# Mutations in an antibody Fv modeled against a PemK/MazF family toxin

The target was a type II toxin-antitoxin system PemK/MazF family toxin from a Chloroflexota bacterium.

Target sequence: MDFADSGGHVIRGPHPALVIQTDRLGRSSTVIVAPMTSAARAAGYAPPFLVSVAAGESGLPRDGWVKCDQPTTLPTSLLGPRVGRLSPAALERLDAALRFVFELD

Starting Fv, numbered sequentially along each chain: VH: EVQLVESGGGLVQPGGSLRLSCAASGFSIKYYAMHWVRQAPGQGLEWVAYIFPILDSPSYADSVKGRFTISADTSKNTAYLQMNSLRAEDTAVYYCARLGPGSRPGSSRREFAYWGQGTLVTVSS VL: DIQMTQSPSSLSASVGDRVTITCRASQSISDYLAWYQQKPGKAPKLLIYSASSLESGVPSRFSGSRSGTDFTLTISSLQPEDFATYYCQQYVNLDLITTFGQGTKVEIK

Computed backbone of the complex, before any changes:
């Protein structure tokens, strides 16, 4: 397992989520994730904190969005199986959205 | 130095189309939300749209949804506003604007610190 | 939608006067409010951001303050170059959707 990788792992569960925490923190009882949703957005509304992810790259059945404004810490014991990993292009968008949300851009 | 220069305004008939350009220098538009704000003659300021180019993340005011399309060409460092189905009430000076620098290097505030000179769009028979 | 109600719509003042302009937000916007000055034929110019922070290069006679959802721009001693229209802007939402007050025209008496 490569602990030097950035986040970007998609975890299946009752509510899919994206791991946004670096694996360089080592073993921990918690993990930071961003929730994912397949809910439709209003036409002409594309806020900077929603990152689009195709079904093919997420490992999930439908296209969706990562909600970068809702990072959440979960117990590691609650993680479901990993079903996908974001492409480099999607990781670039994720990085930009997280920097925007935290005012680090 | 940050500079924004709008172009493409002019006289157009109702129902017509026009494309505005905002050429940027002194920064890369890829990493900044680029906004359009308009001002009808003798009136106040109205936000129209933005695009956040790295996210390909456009949003629009209700008054222009379905008629206007904002886009960016990062290789030309230029944002565009395609205006279709123009109406008399779209008559305005159109400004492009960028968010101000934040408190940390490389960050941004969310108010408009940088403005272009504006380009006049007149929609008239 | 967050509406910004600006008052007065216009005022007349003399050089040296203390001028106050008010914006009221329809809901809490924290300190996420900016003030702009606009002269005829020119683009707006940022004066104040974050309710009370003075933009670089703006004269110290300009100041901003907040009380709840009421925001005030003050010009302590009006100068000839200050005759202009002033706008407030809220930018509280992370989605970058923003609204302006309708403007206050400051005219020479």
């Amino acid at each position: 397992m490569d602990f030097a990788d950035s986040g970007g792992h998609v975890i299946r569960g009752p509510h899919p989520a994206l791991v946004i925490q670096t694996d360089r923190l080592g073993r921990s009882s918690t993990v930071i994730v961003a929730p994912m949703t397949s809910a439709a957005r209003a036409a002409g509304y594309a806020p900077p904190f929603l990152v689009s992810v195709a079904a093919g790259e997420s490992g999930l059945p439908r296209d969706g969005w990562v909600k970068c404004d809702q990072p959440t810490t979960l117990p590691t014991s609650l993680l479901g199986p990993r079903v996908g990993r974001l492409s480099p292009a999607a990781l670039e968008r994720l990085d930009a959205a997280l920097r925007f949300v935290f005012e680090l851009d | 130095e940050v500079q924004l220069v709008e172009s493409g305004g002019g006289l157009v008939q109702p129902g017509g189309s026009l494309r505005l350009s905002c050429a940027a220098s002194g920064f890369s538009i890829k990493y900044y939300a680029m906004h359009w704000v308009r001002q009808a003659p003798g009136q106040g300021l109205e936000w129209v749209a933005y695009i956040f180019p790295i996210l390909d993340s456009p949003s629009y005011a209700d008054s222009v949804k379905g008629r206007f399309t904002i886009s960016a060409d990062t290789s030309k460092n230029t944002a565009y506003l395609q205006m279709n189905s123009l109406r008399a009430e779209d008559t305005a000076v159109y400004y492009c604007a960028r968010l101000g620098p934040g408190s940390r290097p490389g960050s941004s505030r969310r108010e408009f610190a940088y403005w272009g000179q504006g380009t006049l769009v007149t929609v008239s028979s | 939608d967050i509406q910004m109600t600006q008052s007065p719509s216009s005022l007349s003042a003399s050089v040296g006067d203390r001028v106050t302009i008010t914006c009221r937000a329809s809901q809490s916007i924290s300190d996420y409010l900016a003030w702009y000055q606009q002269k005829p034929g020119k683009a707006p110019k940022l004066l104040i951001y974050s309710a009370s922070s003075l933009e670089s290069g703006v004269p110290s006679r300009f100041s901003g303050s907040r009380s709840g959802t009421d925001f005030t721009l003050t010009i302590s001693s009006l100068q000839p170059e200050d005759f202009a229209t002033y706008y407030c802007q809220q930018y509280v939402n992370l989605d970058l959707i923003t609204t302006f007050g309708q403007g206050t025209k400051v005219e020479i008496k």

All structures and effects on binding were computed predictions, not measurements.

## Heavy CDR2 and its neighboring loops

The heavy Ser59→Leu/light Leu94→Ile variant was predicted to bind worse than the starting design. Heavy Ser59 had hydrogen-bonded to the backbone of target Ala46, and light Leu94 had rested against target Phe49, Phe100 and Val101. The variant could not be placed reliably, so its contacts were unknown. Leucine lacks serine's hydroxyl, which made a lost hydrogen bond one plausible cause.

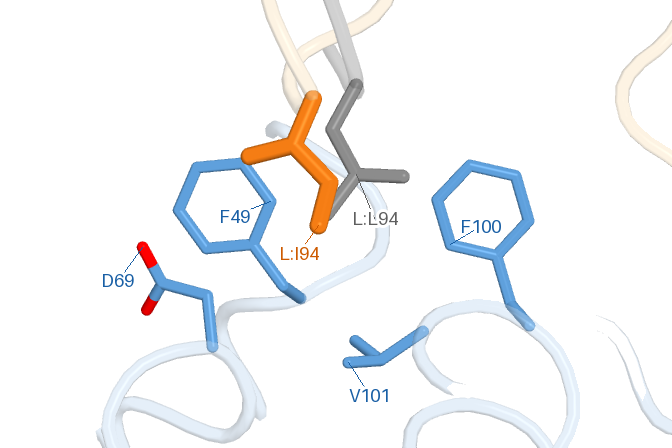
Light Leu94→Ile near target Phe49, Asp69, Phe100 and Val101, with the old side chain in gray, the new one in orange and the target in blue. Here and below, any dashes link polar atoms that lie close in one sampled model; a bond that most other predictions lack is treated as absent in the text.

With heavy Ser57→Asn/heavy Gly106→Pro, predicted binding improved, and this became the best design so far. Heavy Asn57 kept serine's contact with target Ala46 and added hydrogen bonds to the backbone of target Pro47 and Leu50, as suits a longer amide that can both donate and accept. Heavy Gly106 had only grazed target Leu104 and Asp105, whereas proline lay against target Ala96 and Arg99. Heavy Arg104 lost its contact with target Leu104. Either mutation could have supplied the gain.

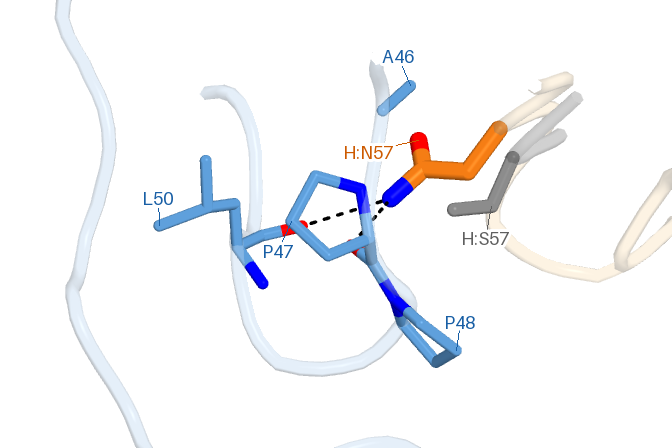
Heavy Ser57→Asn beside target Ala46, Pro47, Pro48 and Leu50.

Calculations indicated that heavy Phe52→Met/heavy Pro58→Trp strongly disfavored complex formation, and the pair was discarded. Heavy Phe52 had covered target Pro48 and Phe100, while the backbone of heavy Pro58 had hydrogen-bonded to that of target Ala46. No dependable arrangement emerged. Methionine gave up a flat ring, and replacing proline with bulky tryptophan may have disturbed the backbone pairing.

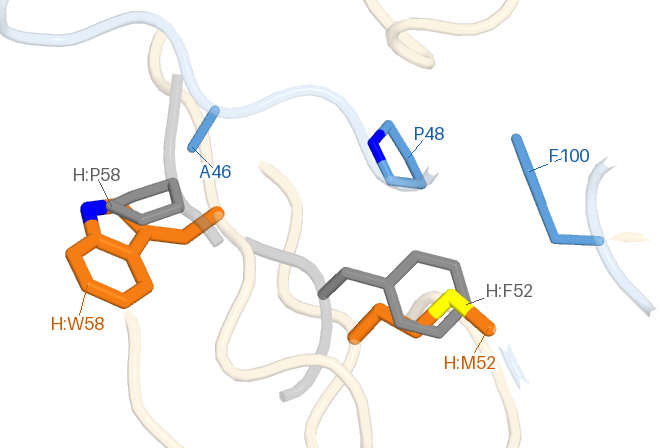
Heavy Pro58→Trp and heavy Phe52→Met with target Ala46, Pro48 and Phe100.

Modeling suggested that heavy Phe52→Met/light Asp95→Tyr loosened binding relative to the best design so far. Light Asp95 had hydrogen-bonded to target Tyr45 and nestled against both it and target Phe49. The new contacts were unresolved, but tyrosine may have been too large for that space, and the ring of heavy Phe52 was again missing.

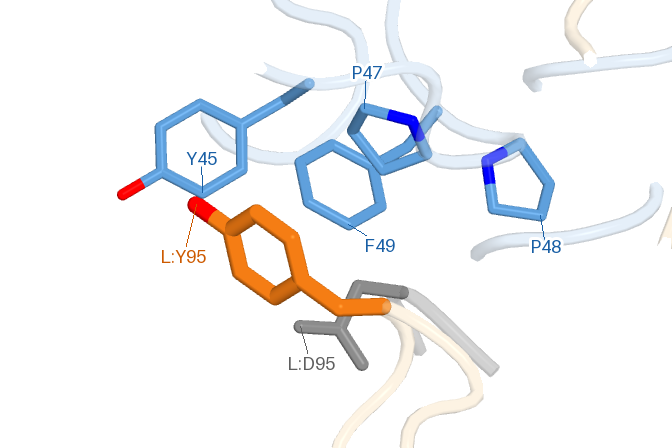
Light Asp95→Tyr among target Tyr45, Pro47, Pro48 and Phe49.

Heavy Tyr50→Ile/light Asp95→Leu was judged a large loss for predicted binding. Heavy Tyr50 had touched target Pro48 and hydrogen-bonded to the backbone of target Ala46. Neither replacement side chain could form hydrogen bonds, so that bond and the one from light Asp95 to target Tyr45 were presumably forfeited, although the binder's position was too uncertain to show this.

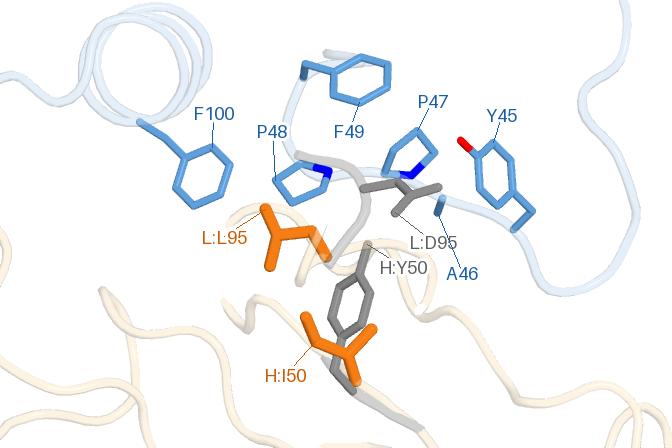
Light Asp95→Leu and heavy Tyr50→Ile, laid onto the earlier design's pose, with target Tyr45, Ala46, Pro47, Pro48, Phe49 and Phe100.

Relative to the best design so far, heavy Phe52→Ile/heavy Ser107→Asp appeared to disfavor the modeled complex strongly, and no reliable geometry was obtained. Branched isoleucine may have covered target Pro48 and Phe100 less well than a ring. Heavy Ser107 had only brushed target Phe100, but aspartate brought negative charge to a loop near target Glu103 and Asp105, a possible further cost.

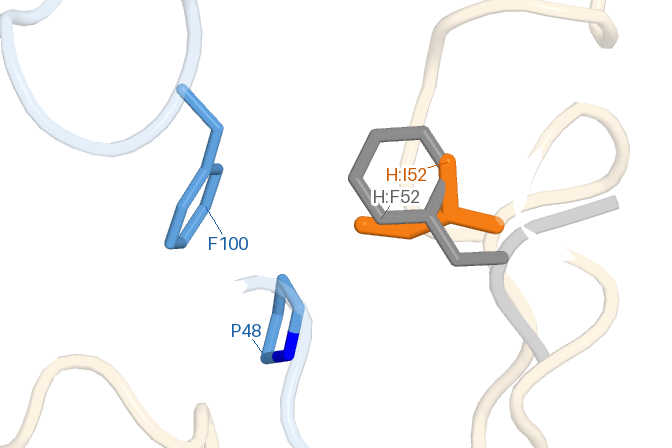
Heavy Phe52→Ile next to target Pro48 and Phe100.

The heavy Asn57→Val/heavy Ser108→Gly variant was predicted to bind far worse and could not be positioned with confidence. Valine could not reproduce the hydrogen bonds from heavy Asn57 to the backbone of target Pro47 and Leu50. Heavy Ser108 had contacted target Glu103 and hydrogen-bonded to target Asp105, and glycine removed its side chain. Polar contacts were thus probably lost in both places.

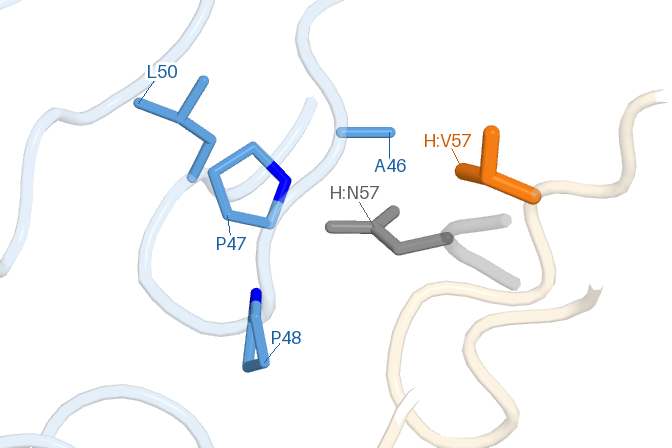
Heavy Asn57→Val beside target Ala46, Pro47, Pro48 and Leu50.

## The aromatic and nonpolar surface

For light Tyr32→Leu/light Ile97→Trp, predicted binding fell sharply. Light Tyr32 had made only glancing contact with target Glu103, while light Ile97 had leaned on target Tyr45. Tryptophan may have crowded that ring, but without a trustworthy model of the complex the cause remained open.

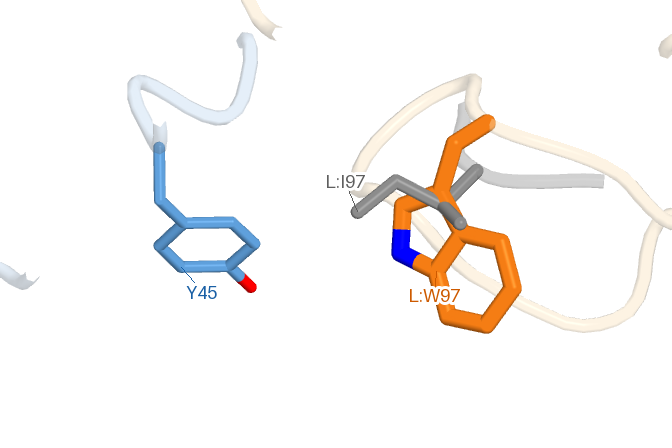
Light Ile97→Trp, laid onto the earlier design's pose, with target Tyr45.

Calculations indicated that heavy Leu55→Gln/heavy Arg104→Gln strongly disfavored association, leaving the binder without a well-defined placement. Heavy Leu55 had bridged target Pro48 and Arg93, and heavy Arg104 had sat close to the like charge of target Arg99. Any relief of that repulsion was insufficient, perhaps because polar glutamine at heavy position 55 was a poor substitute for leucine's hydrophobic contact.

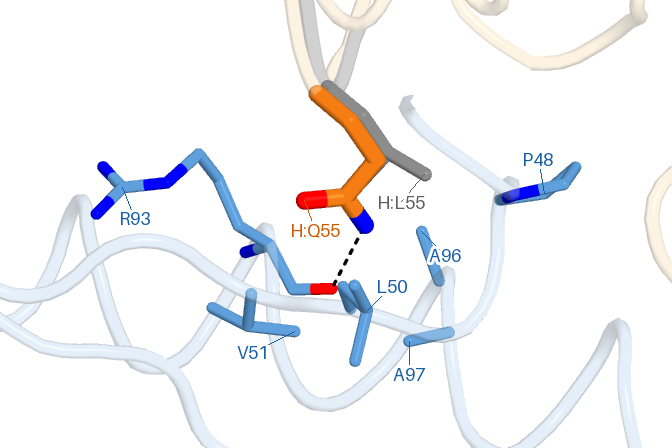
Heavy Leu55→Gln with target Pro48, Leu50, Val51, Arg93, Ala96 and Ala97.

The modeled complex suggested that heavy Ala33→Ile/light Leu94→Ile tightened binding, and both mutations were carried forward. Heavy Ala33 had made no persistent contact, whereas isoleucine reached target Pro48 and Phe100, plausibly filling a nonpolar gap. Light Ile94 retained contact with target Phe49 and Phe100 and also met target Val101.

Elsewhere, heavy Tyr31 gained a hydrogen bond to target Glu92, heavy Phe52 reached target Ala96, and heavy Gly102 formed a backbone hydrogen bond with target Asp105, while heavy Leu55 left target Pro48. Since light Ile94 was tolerated here, heavy Ser59→Leu became the likelier cause of the first variant's decline, although the backgrounds differed.

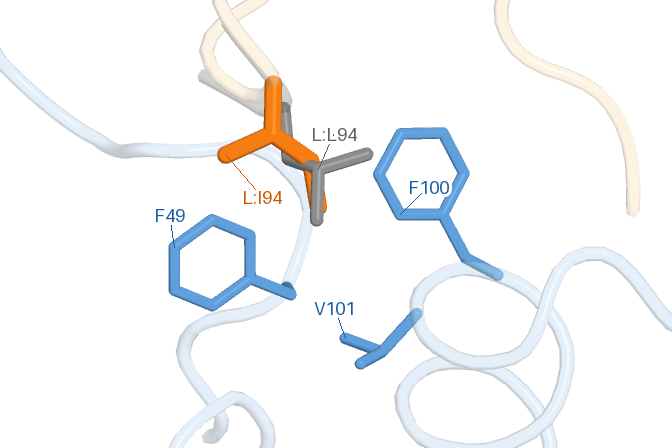
Light Leu94→Ile against target Phe49, Phe100 and Val101.

Heavy Tyr50→Ile/heavy Phe52→Ile amounted to a large loss in predicted binding, with no credible binding mode. Both rings had lain against target Pro48, and heavy Phe52 had also touched target Ala96. Aromatic faces stack well on proline, and every variant lacking either ring fared worse. Hydrophobicity alone therefore seemed insufficient, though neither position was mutated by itself.

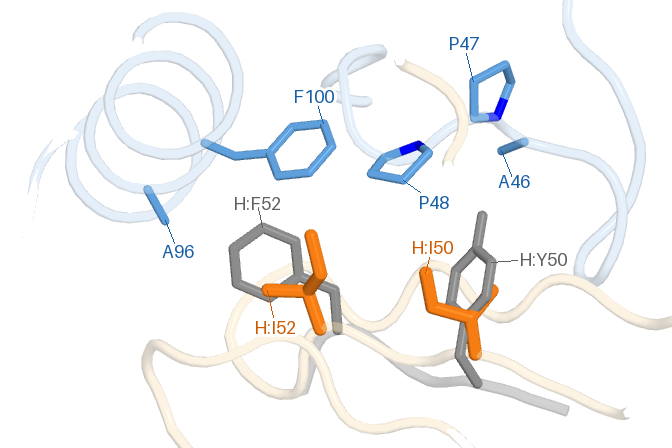
Heavy Phe52→Ile and heavy Tyr50→Ile around target Ala46, Pro47, Pro48, Ala96 and Phe100.

Heavy Tyr32→Lys/light Ile94→Val appeared to favor the modeled complex and became the best design so far. Heavy Tyr32 had lacked a consistent contact. Lysine only skimmed target Asp105, though its positive charge may have suited that acidic end of the target. The smaller light Val94 kept target Phe49 and Phe100 but released target Val101. Heavy Leu55 regained target Pro48 and lost target Ala97, and heavy Lys65 gained a hydrogen bond to the backbone of target Ala43. These modest shifts did not clearly explain the gain.

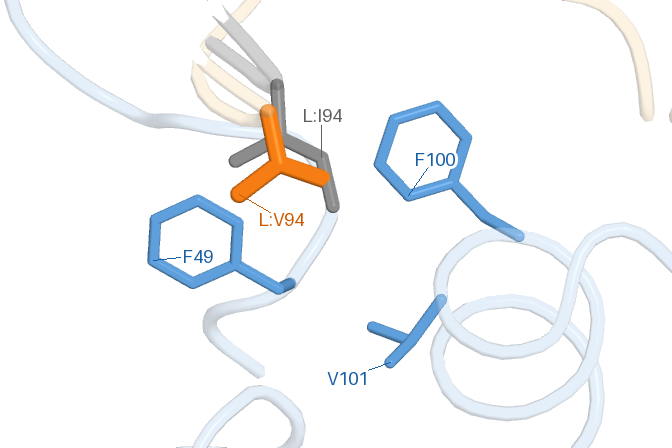
Light Ile94→Val with target Phe49, Phe100 and Val101.

## Light CDR3 and the target loop around Tyr45

The heavy Pro106→Gly/light Asp95→Met variant was predicted to bind worse and was dropped. Neither proline nor glycine at heavy position 106 held a stable contact in this background. Light Met95 lost aspartate's hydrogen bond to target Tyr45 but lay against target Tyr45, Pro47 and Phe49. Heavy Tyr50 regained a hydrogen bond to the backbone of target Ala46, while the salt bridge between heavy Arg110 and target Glu103 disappeared.

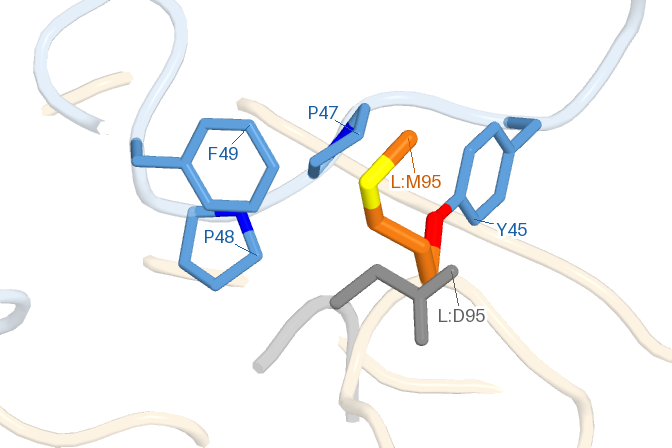
Light Asp95→Met among target Tyr45, Pro47, Pro48 and Phe49.

With light Asp31→Ser/light Asp95→Met, predicted binding stayed about the same, and the best design so far was retained. Light position 31 made no lasting contact with either side chain. Light Met95 made the same contacts as before, heavy Tyr50 again bonded to target Ala46, and heavy Arg110 again lost its salt bridge. Heavy Ser59 gained contact with target Tyr45, heavy Lys65 lost its bond to target Ala43, and the backbone of heavy Ser103 now bonded to the backbone of target Glu103.

Methionine thus seemed a roughly even trade. By inference, the preceding loss arose from heavy Pro106→Gly, perhaps because proline stiffened heavy CDR3.

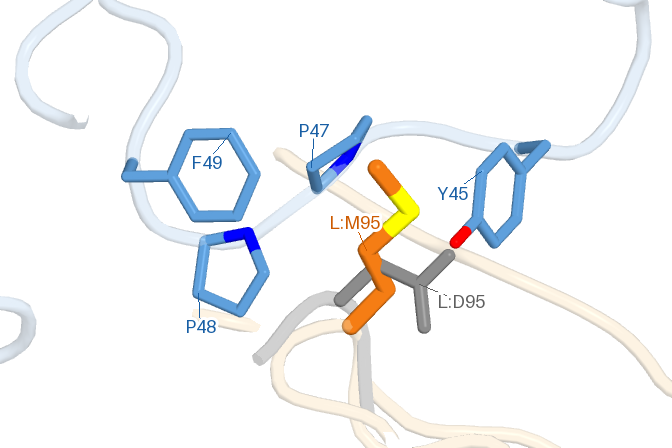
Light Asp95→Met beside target Tyr45, Pro47, Pro48 and Phe49.

Calculations indicated that heavy Asn57→Val/light Val94→Leu strongly disfavored complex formation, and the contacts could not be established. Light Val94 had rested on target Phe49 and Phe100, as leucine had in earlier designs. Suspicion therefore fell mainly on heavy Val57, which again removed the amide that bonded to the backbone of target Pro47 and Leu50.

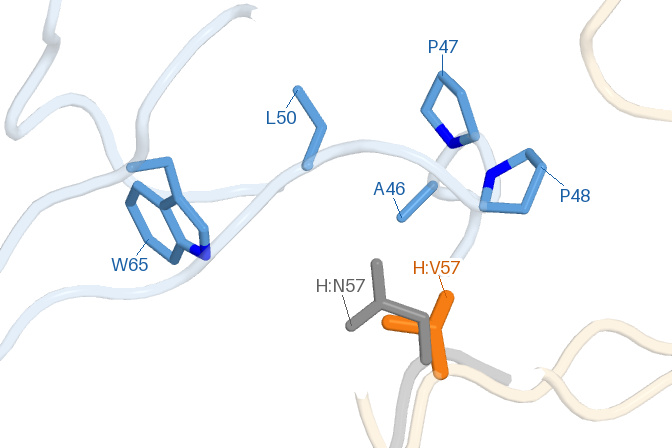
Heavy Asn57→Val with target Ala46, Pro47, Pro48, Leu50 and Trp65.

## The resulting interface

The best design overall carried heavy Tyr32→Lys/Ala33→Ile/Ser57→Asn/Gly106→Pro and light Leu94→Val. It was predicted to bind far better than the starting design, with moderate confidence in the modeled interface.

Final sequence: VH: EVQLVESGGGLVQPGGSLRLSCAASGFSIKYKIMHWVRQAPGQGLEWVAYIFPILDNPSYADSVKGRFTISADTSKNTAYLQMNSLRAEDTAVYYCARLGPGSRPPSSRREFAYWGQGTLVTVSS VL: DIQMTQSPSSLSASVGDRVTITCRASQSISDYLAWYQQKPGKAPKLLIYSASSLESGVPSRFSGSRSGTDFTLTISSLQPEDFATYYCQQYVNVDLITTFGQGTKVEIK

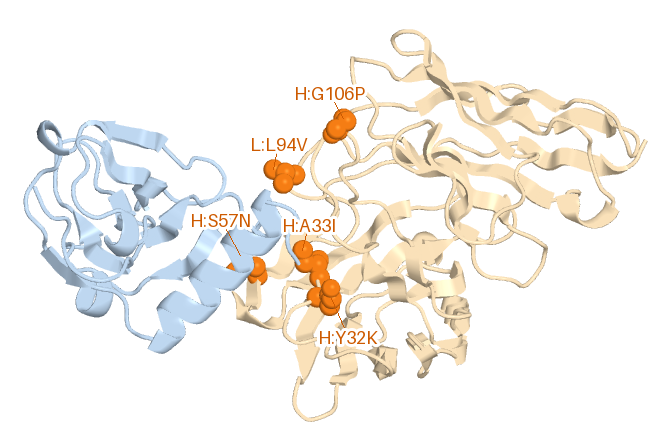
The final complex, with the target in pale blue, the binder in pale orange and side chains that differ from the start as orange spheres.

The predictions favored nonpolar coverage of target Pro48, Phe49 and Phe100 and the adjoining helix. This came from aromatic rings at heavy positions 50 and 52, aliphatic side chains at heavy 33, 54 and 55 and light 96, and a compact aliphatic residue such as valine at light 94.

Along the target loop from Ala43 to Leu50, they favored backbone hydrogen bonding, supplied by heavy Asn57, Ser59 and Lys65 and the main chain of heavy Pro58 and Tyr60. Light position 95 accepted aspartate or methionine beside target Tyr45. The acidic edges were matched by basic or hydrogen-bonding residues: heavy Lys30 and Tyr31 at target Glu92, and heavy Ser108 and Arg110 at target Glu103. Proline appeared preferable to glycine at heavy 106.

Because mutations were always paired, individual effects remained inferences. The predictions nonetheless argued against removing the heavy 50 and 52 rings, placing aliphatic side chains at heavy 57 or 59, making heavy 55 polar, or introducing tryptophan at heavy 58 or light 97.